Design review: a 65-residue minibinder for the HicB antitoxin of Piscirickettsia salmonis

The target is the antitoxin HicB from Piscirickettsia salmonis, possibly a single domain of it. HicB proteins neutralize the partner toxin HicA.

Target sequence: MELKLSYPAKFEEDNEVGGYVVSFRDLPNIFTDGETIEEAMYNARDVLNLLLTEMIADKHTITEPSDIRKSEILIPVSPQVAAPILLHKLRELREYSLAQVARRLNVPYQNYQQIEKGENLTLKRFERAAEAMGARVEIILRFDDEDSIDLASA

The binder is a small designed protein with a long first helix and a strand near its C-terminus.

Starting design: MTKEEYKELDEFLEKADKQASKELKAGKEVDGIELEKELPTKRVRVPIYYDEEDGEPKVLWEEIN

This is the structural model for those sequences.
Amino acid sequence: MELKLSYPAKFEEDNEVGGYVVSFRDLPNIFTDGETIEEAMYNARDVLNLLLTEMIADKHTITEPSDIRKSEILIPVSPQVAAPILLHKLRELREYSLAQVARRLNVPYQNYQQIEKGENLTLKRFERAAEAMGARVEIILRFDDEDSIDLASA
Amino acid sequence: MTKEEYKELDEFLEKADKQASKELKAGKEVDGIELEKELPTKRVRVPIYYDEEDGEPKVLWEEIN
Repeated sequence: MELKLSYPAKFEEDNEVGGYVVSFRDLPNIFTDGETIEEAMYNARDVLNLLLTEMIADKHTITEPSDIRKSEILIPVSPQVAAPILLHKLRELREYSLAQVARRLNVPYQNYQQIEKGENLTLKRFERAAEAMGARVEIILRFDDEDSIDLASA
Repeated sequence: MTKEEYKELDEFLEKADKQASKELKAGKEVDGIELEKELPTKRVRVPIYYDEEDGEPKVLWEEIN
């Protein structure tokens, strides 16, 4: 079983002014756009990360991503934003309390609490927290081949 | 401990953290305090210490029996 955090987004051409308008089914009040698909993708990632960061800070429940539909593109959440959310989801799946995880890590209660709020989070702390809950962390770099990275077309 | 006891413990630890922070701001000593929480099946020891690096009180816990 794997945990990752990506949200499906719909890209629609704006026939009046050109470019693309982007929306998220799971996060209905955010929209963005771009003159090119690449710009719209960048802006979609930016607004998604911003909203999720705000939701963590305000202790809002994070809406679960829906399964992708045919006309949508998955927008990945940046690691620094996703990591505290994934640790929280893992803890819910394991049915562990904050106290349990803090004790397993041998850290103060509030130190683990801060990790799930995205405070003072490092790769080392993320891996230790995941392992304390019985998960293994893998880091994957996804990139296009040389044809897809042709900057002359950007 | 049961899931319900862990939820009760989380609430107690959160309260202890907030109280210790409040007392520090009031100029009170918060280092070396030890609380005890009785849960339905277990007793829990809750040491509180002042963390000089972070400049704040820290709350630990462990089962006793």

Both elements meet the same patch of the target, formed by helix residues from L98 to R103 and from Y109 to Q114, with loop residues E95, S97 and N106 to P108 around them. From the binder's first helix, K3 forms a salt bridge with target E95, Y6 packs on S97 and Q100, and L9 and L13 cover A99, with L13 also reaching Y109. The D10 side chain hydrogen-bonds to the backbone of L98 and A99, while E14 and D17 hydrogen-bond to Q113 and Q110. From the strand and the loop after it, P57 and V59 make backbone hydrogen bonds around Y109 and Q110, K58 hydrogen-bonds to N111, L60 packs on P108, and W61 sits against A99 and R103.

Structures and outcomes here are computed, not measured: each mutation's effect comes from comparing how a structure prediction model scores the interfaces. Each mutant is built on the current lead, which at first is the starting design.

1. The first mutation is L60M, in the loop after the binder's last strand. L60 packs on target P108 and is a compact hydrophobic contact at the edge of the site. Binding with L60M is predicted to improve, so the mutation is kept and this mutant becomes the current lead. M60 covers V107 as well as P108, and nearby E62 of the binder gains a salt bridge with target R103. The longer, flexible methionine probably suits this greasy surface, though the new salt bridge may contribute too.

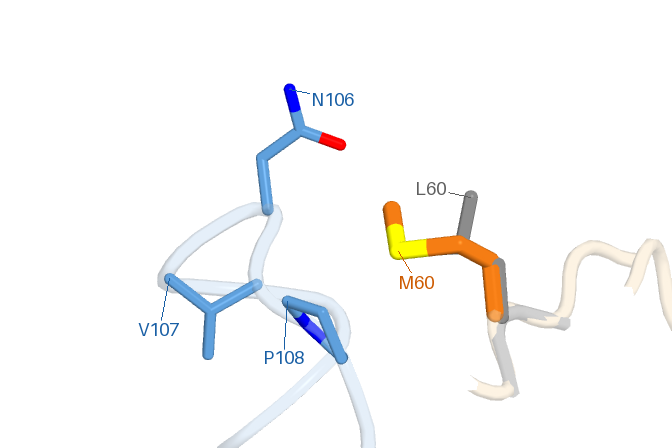
L60M on the binder, with target residues N106, V107 and P108; the old side chain is gray, the new one orange and the target's residues blue. Only one of the repeated predictions is pictured each time, with dashes for its possible hydrogen bonds; the description keeps to bonds found in a majority of the models.

2. Next is D17Y, near the far end of the interface on helix 1. D17 hydrogen-bonds to target Q110 and packs against it. When D17Y is modeled, the complex with the target is essentially unaffected, and the current lead stays. Y17 loses the hydrogen bond but still packs on Q110. An aromatic ring resting on the glutamine may make up for the lost polar contact.

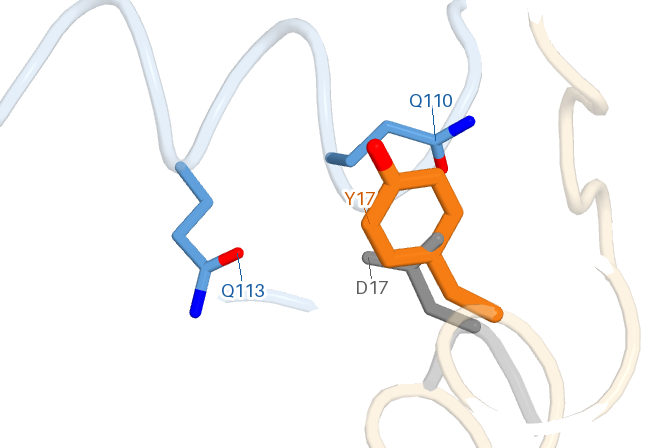
D17Y on the binder, with target residues Q110 and Q113.

3. L9W changes a residue in the middle of helix 1, where L9 packs on target A99. The L9W mutant's predicted affinity for the target decreases sharply, and the mutation is dropped. The model no longer places the binder on the target with any confidence, so there are no new contacts to interpret. Tryptophan is much bulkier than leucine, and there is probably too little room for it over A99.

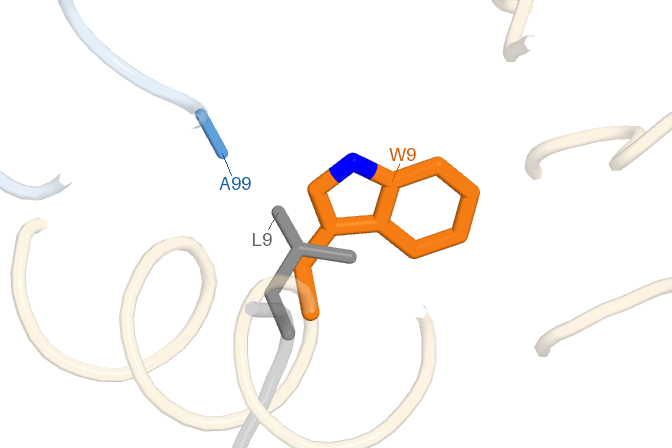
L9W on the binder, with target residue A99.

4. Y6G strips a large aromatic side chain from the first half of helix 1. In the current lead, Y6 packs on target S97 and Q100. The Y6G mutant is predicted to bind the target better, and it becomes the current lead, carrying both L60M and Y6G. G6 has only a marginal contact with S97, and K3 loses its salt bridge with E95. In exchange, M1 now packs on Q100 and D10 on Y109. This is a surprise, since glycine usually weakens a helix; a likely explanation is that removing the ring lets neighboring residues settle closer.

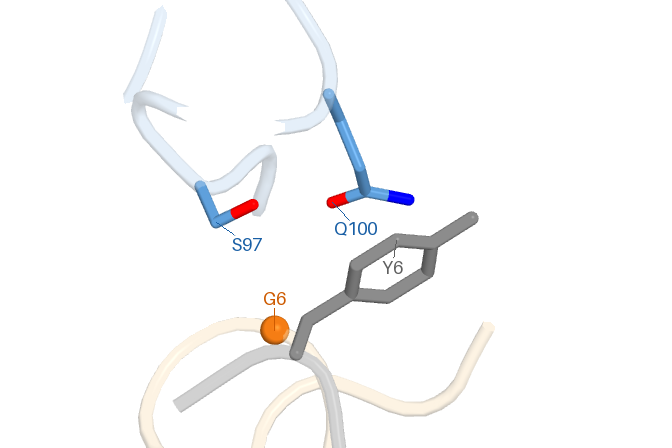
Y6G on the binder, with target residues S97 and Q100.

5. D17Y returns, this time on the new lead. Here D17 keeps its hydrogen bond to target Q110 but no longer packs on it. Binding with D17Y is predicted to hold, with no real gain, so D17 stays. Y17 again swaps the hydrogen bond for packing on Q110. The same trade gives the same result in both backgrounds, which suggests that neither kind of contact is decisive here.

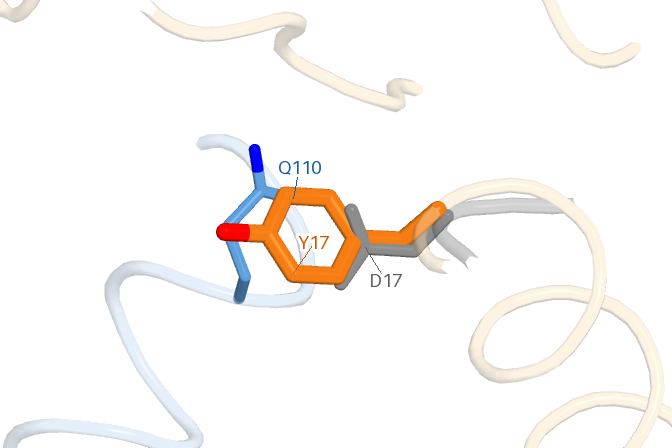
D17Y on the binder in the newer background, with target residue Q110.

6. D10R reverses the charge at the center of helix 1. The D10 side chain hydrogen-bonds to the backbone of target L98 and A99 and packs on S97, L98 and Y109, while its own backbone hydrogen-bonds to Y109. When D10R is modeled, the complex with the target is severely destabilized, and the mutation is rejected. No trustworthy placement of the binder remains. Arginine is both longer than aspartate and opposite in charge, so it probably cannot replace that network, though this mutant cannot say which difference matters more.

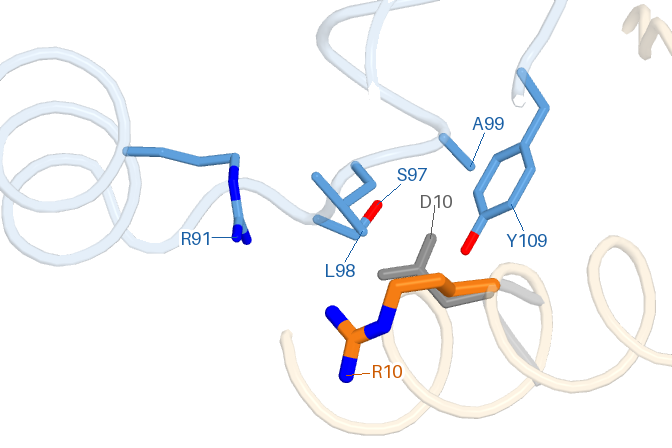
D10R laid onto the earlier design's pose, with target residues R91, S97, L98, A99 and Y109.

7. E14D shortens an acidic side chain one helical turn after D10. E14 hydrogen-bonds to target Q113. The E14D mutant's predicted affinity for the target is maintained, and the current lead is unchanged. D14 makes the same hydrogen bond. With charge and contact both preserved, the loss of a little length seems to be tolerated.

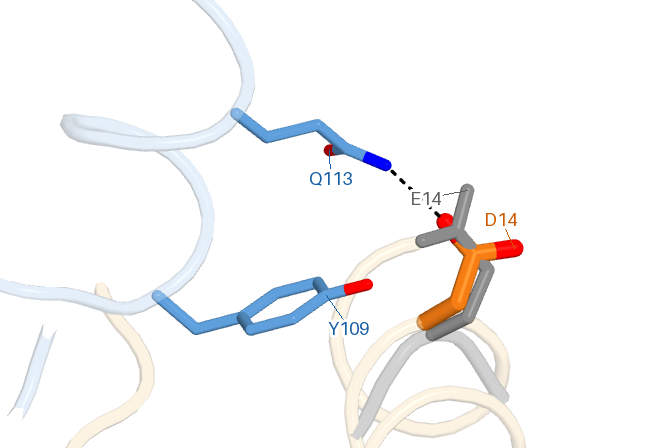
E14D on the binder, with target residues Y109 and Q113.

8. D17N keeps the size of the side chain at position 17 but removes its charge. D17 hydrogen-bonds to target Q110. The D17N mutant is predicted to bind the target about as well as the current lead, which therefore stays. N17 still hydrogen-bonds to Q110. The negative charge itself therefore appears to add little next to this neutral glutamine.

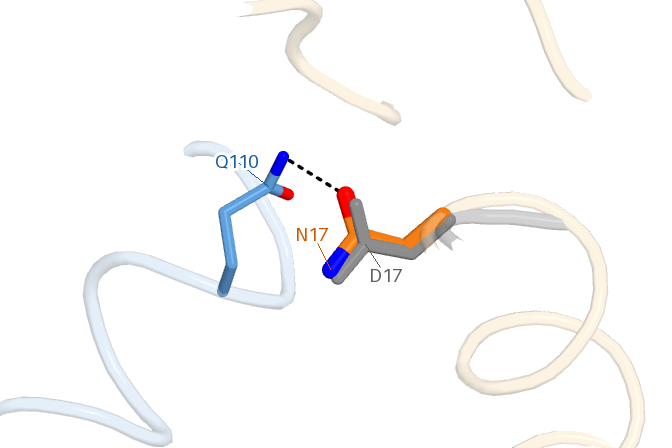
D17N on the binder, with target residue Q110.

9. M60N returns to the loop position changed earlier, exchanging a flexible hydrophobic side chain for a short polar one. M60 packs on target V107 and P108. Binding with M60N is predicted to worsen, so M60 is retained. N60 only grazes V107, P108 and Y109. D10 loses its packing on Y109 and K58 its packing on Q110, while V59 gains a contact with Q110. A polar amide is probably a poor match for a surface made of valine and proline.

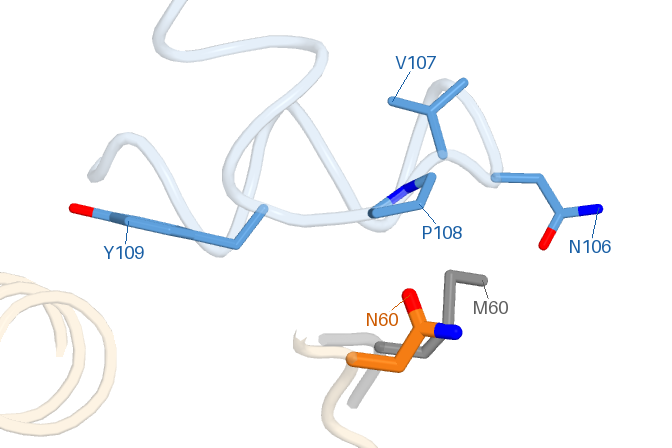
M60N on the binder, with target residues N106, V107, P108 and Y109.

10. D10E keeps the negative charge at position 10 and adds length. D10 holds the backbone of target L98 and A99 through its side chain, packs on S97, L98 and Y109, and makes a backbone hydrogen bond to Y109. When D10E is modeled, the complex with the target is strongly destabilized, and D10 is kept. E10 retains the side-chain hydrogen bonds and the packing, but the backbone hydrogen bond to Y109 disappears and L13 no longer packs on A99. New contacts from E14, Y49 and V59 do not compensate. The longer side chain probably forces the helix into a slightly poorer fit.

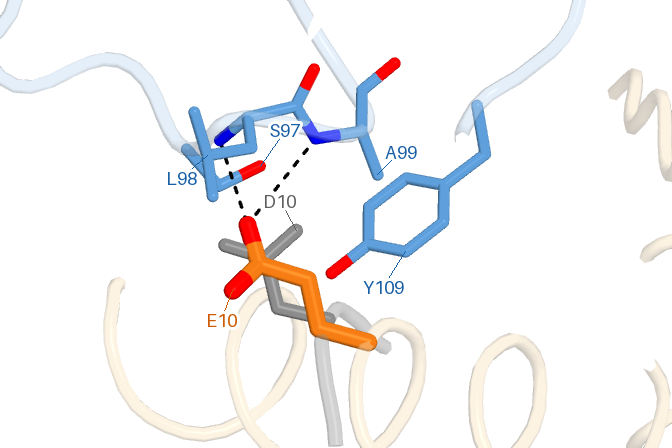
D10E on the binder, with target residues S97, L98, A99 and Y109.

11. K7E reverses a charge on helix 1, at a residue with only a marginal contact with target S97. The K7E mutant's predicted affinity for the target is maintained, and the current lead stands. E7 sits just as loosely near S97. The side chain seems too peripheral for its charge to matter much.

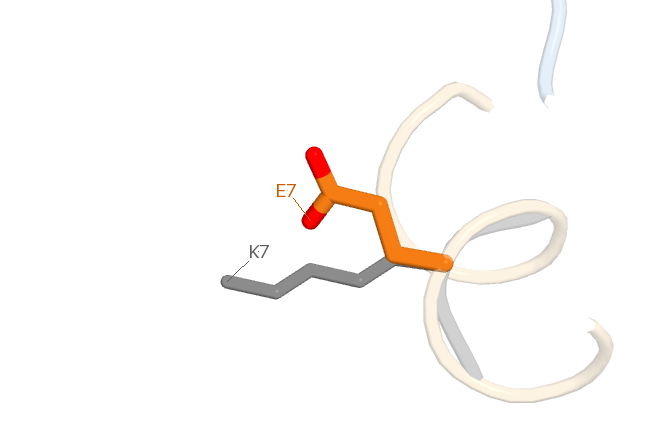
K7E on the binder, with no target residue close enough to be drawn.

12. K58Y replaces a strand lysine with an aromatic residue. K58 packs on target P108 and Q110 and hydrogen-bonds to N111. The K58Y mutant is predicted to bind the target worse, so K58 stays. Y58 still packs on P108 and Q110, but the hydrogen bond to N111 is gone. Losing that polar contact is the likeliest cost, since the packing survives.

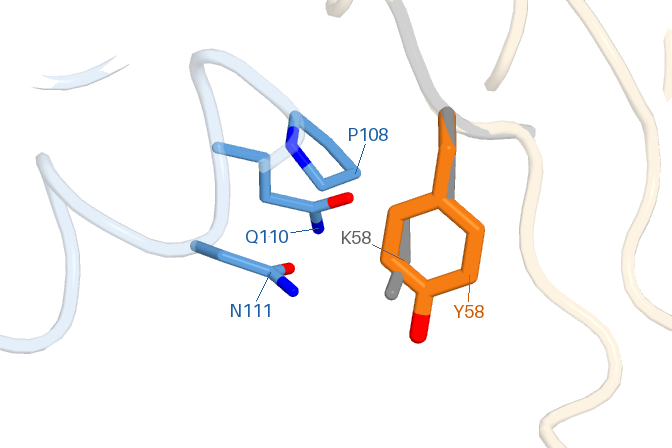
K58Y on the binder, with target residues P108, Q110 and N111.

13. D17T places a small, uncharged side chain where D17 hydrogen-bonds to target Q110. Binding with D17T is predicted to hold, and the current lead does not change. T17 packs on Q110 without the hydrogen bond. Once more, a modest contact with the glutamine appears to be enough.

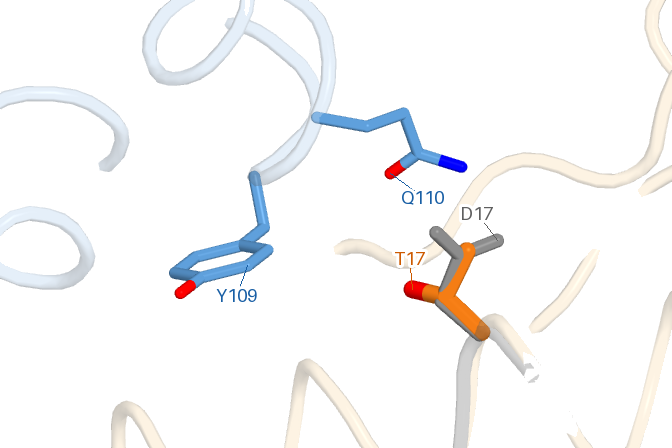
D17T on the binder, with target residues Y109 and Q110.

14. G6D puts a side chain back at position 6, where G6 lies close to target S97 with little real contact. When G6D is modeled, the complex with the target is destabilized, and the glycine is kept. D6 packs on S97 and hydrogen-bonds to Q100, yet M1 loses its contact with Q100 and D10 its packing on Y109. As with the original tyrosine, a side chain here seems to cost more through its neighbors than it earns directly.

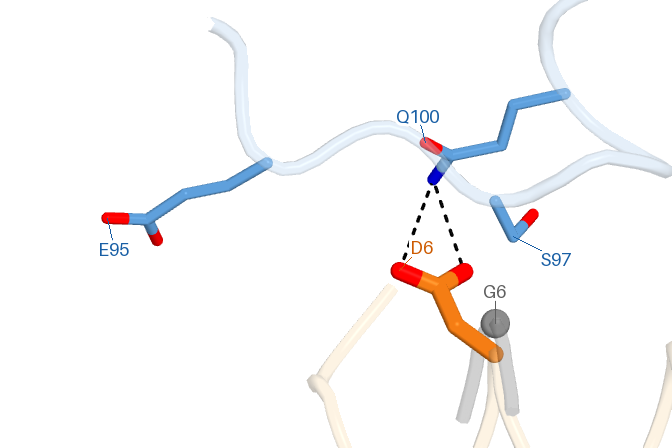
G6D on the binder, with target residues E95, S97 and Q100.

15. K3D reverses the charge near the start of helix 1, where K3 now has only a loose contact with target E95. The K3D mutant's predicted affinity for the target decreases sharply, and K3 remains. D3 sets a negative charge close to the negative E95, and D10 loses its packing on Y109. Repulsion between the like charges is the probable cause.

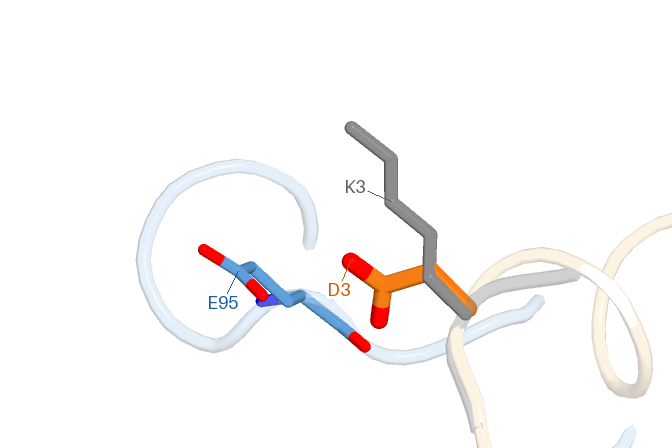
K3D on the binder, with target residue E95.

16. K3R tests the other common basic side chain at the same position, where K3 lies loosely beside target E95. The K3R mutant is predicted to bind the target about as well as the current lead, so K3 stays. R3 has the same loose contact. Keeping the positive charge beside E95 seems to be what counts, not the exact side chain.

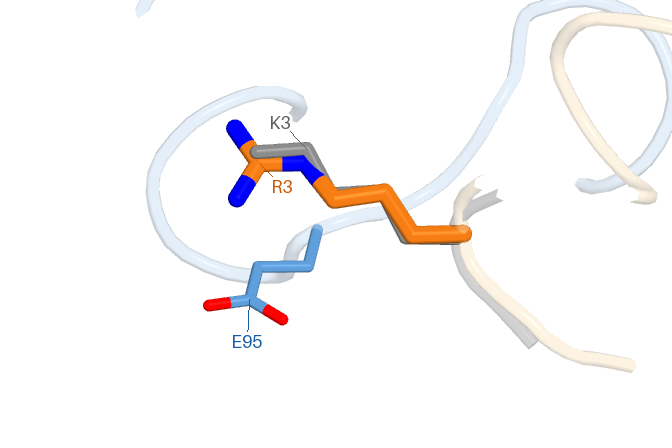
K3R on the binder, with target residue E95.

The best design overall is the lead carrying L60M and Y6G, predicted to bind far better than the starting design.

Final design: MTKEEGKELDEFLEKADKQASKELKAGKEVDGIELEKELPTKRVRVPIYYDEEDGEPKVMWEEIN

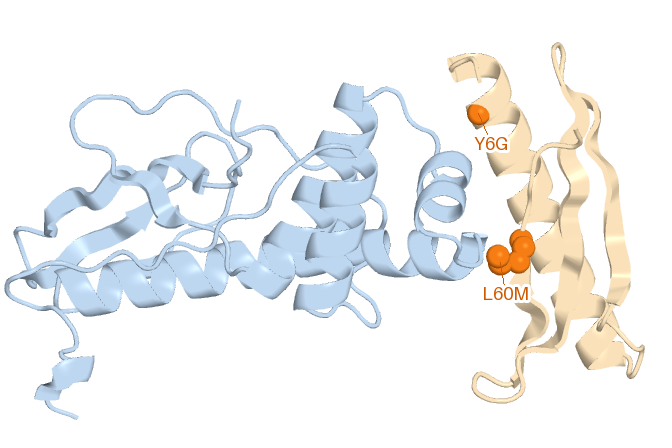
The whole final complex, with the target in pale blue, the binder in pale orange, and the side chains that differ from the start as orange spheres.

What this target wants from a binder, as far as the predictions go, is a closely fitted helix center with a hydrophobic loop beside it. Position 10 is the most demanding. Aspartate is favored against the backbone of L98 and A99, and neither a longer acid nor a basic residue is tolerated. At position 9, leucine suits the small A99, and tryptophan should be avoided. Position 6 favors glycine over both tyrosine and aspartate, so contacts gained by a side chain there should be weighed against those its neighbors lose.

At position 60, the predictions favor a flexible hydrophobic side chain over V107 and P108: methionine does better than leucine, and polar asparagine is a poor choice. The salt bridge between E62 and R103 appears along with M60, so its own share is unknown. Position 58 favors lysine, which reaches N111 while packing on P108 and Q110; tyrosine only packs. Position 3 should stay basic beside E95, and an acid there is best avoided.

Other positions are forgiving. Position 17 accepts aspartate, asparagine, threonine or tyrosine against Q110, position 14 accepts either acid near Q113, and position 7 accepts either charge. These are good places to adjust other properties of the binder. L13, P57, V59 and W61 also make contacts throughout the modeled interface, but none has been varied, so their importance remains an assumption.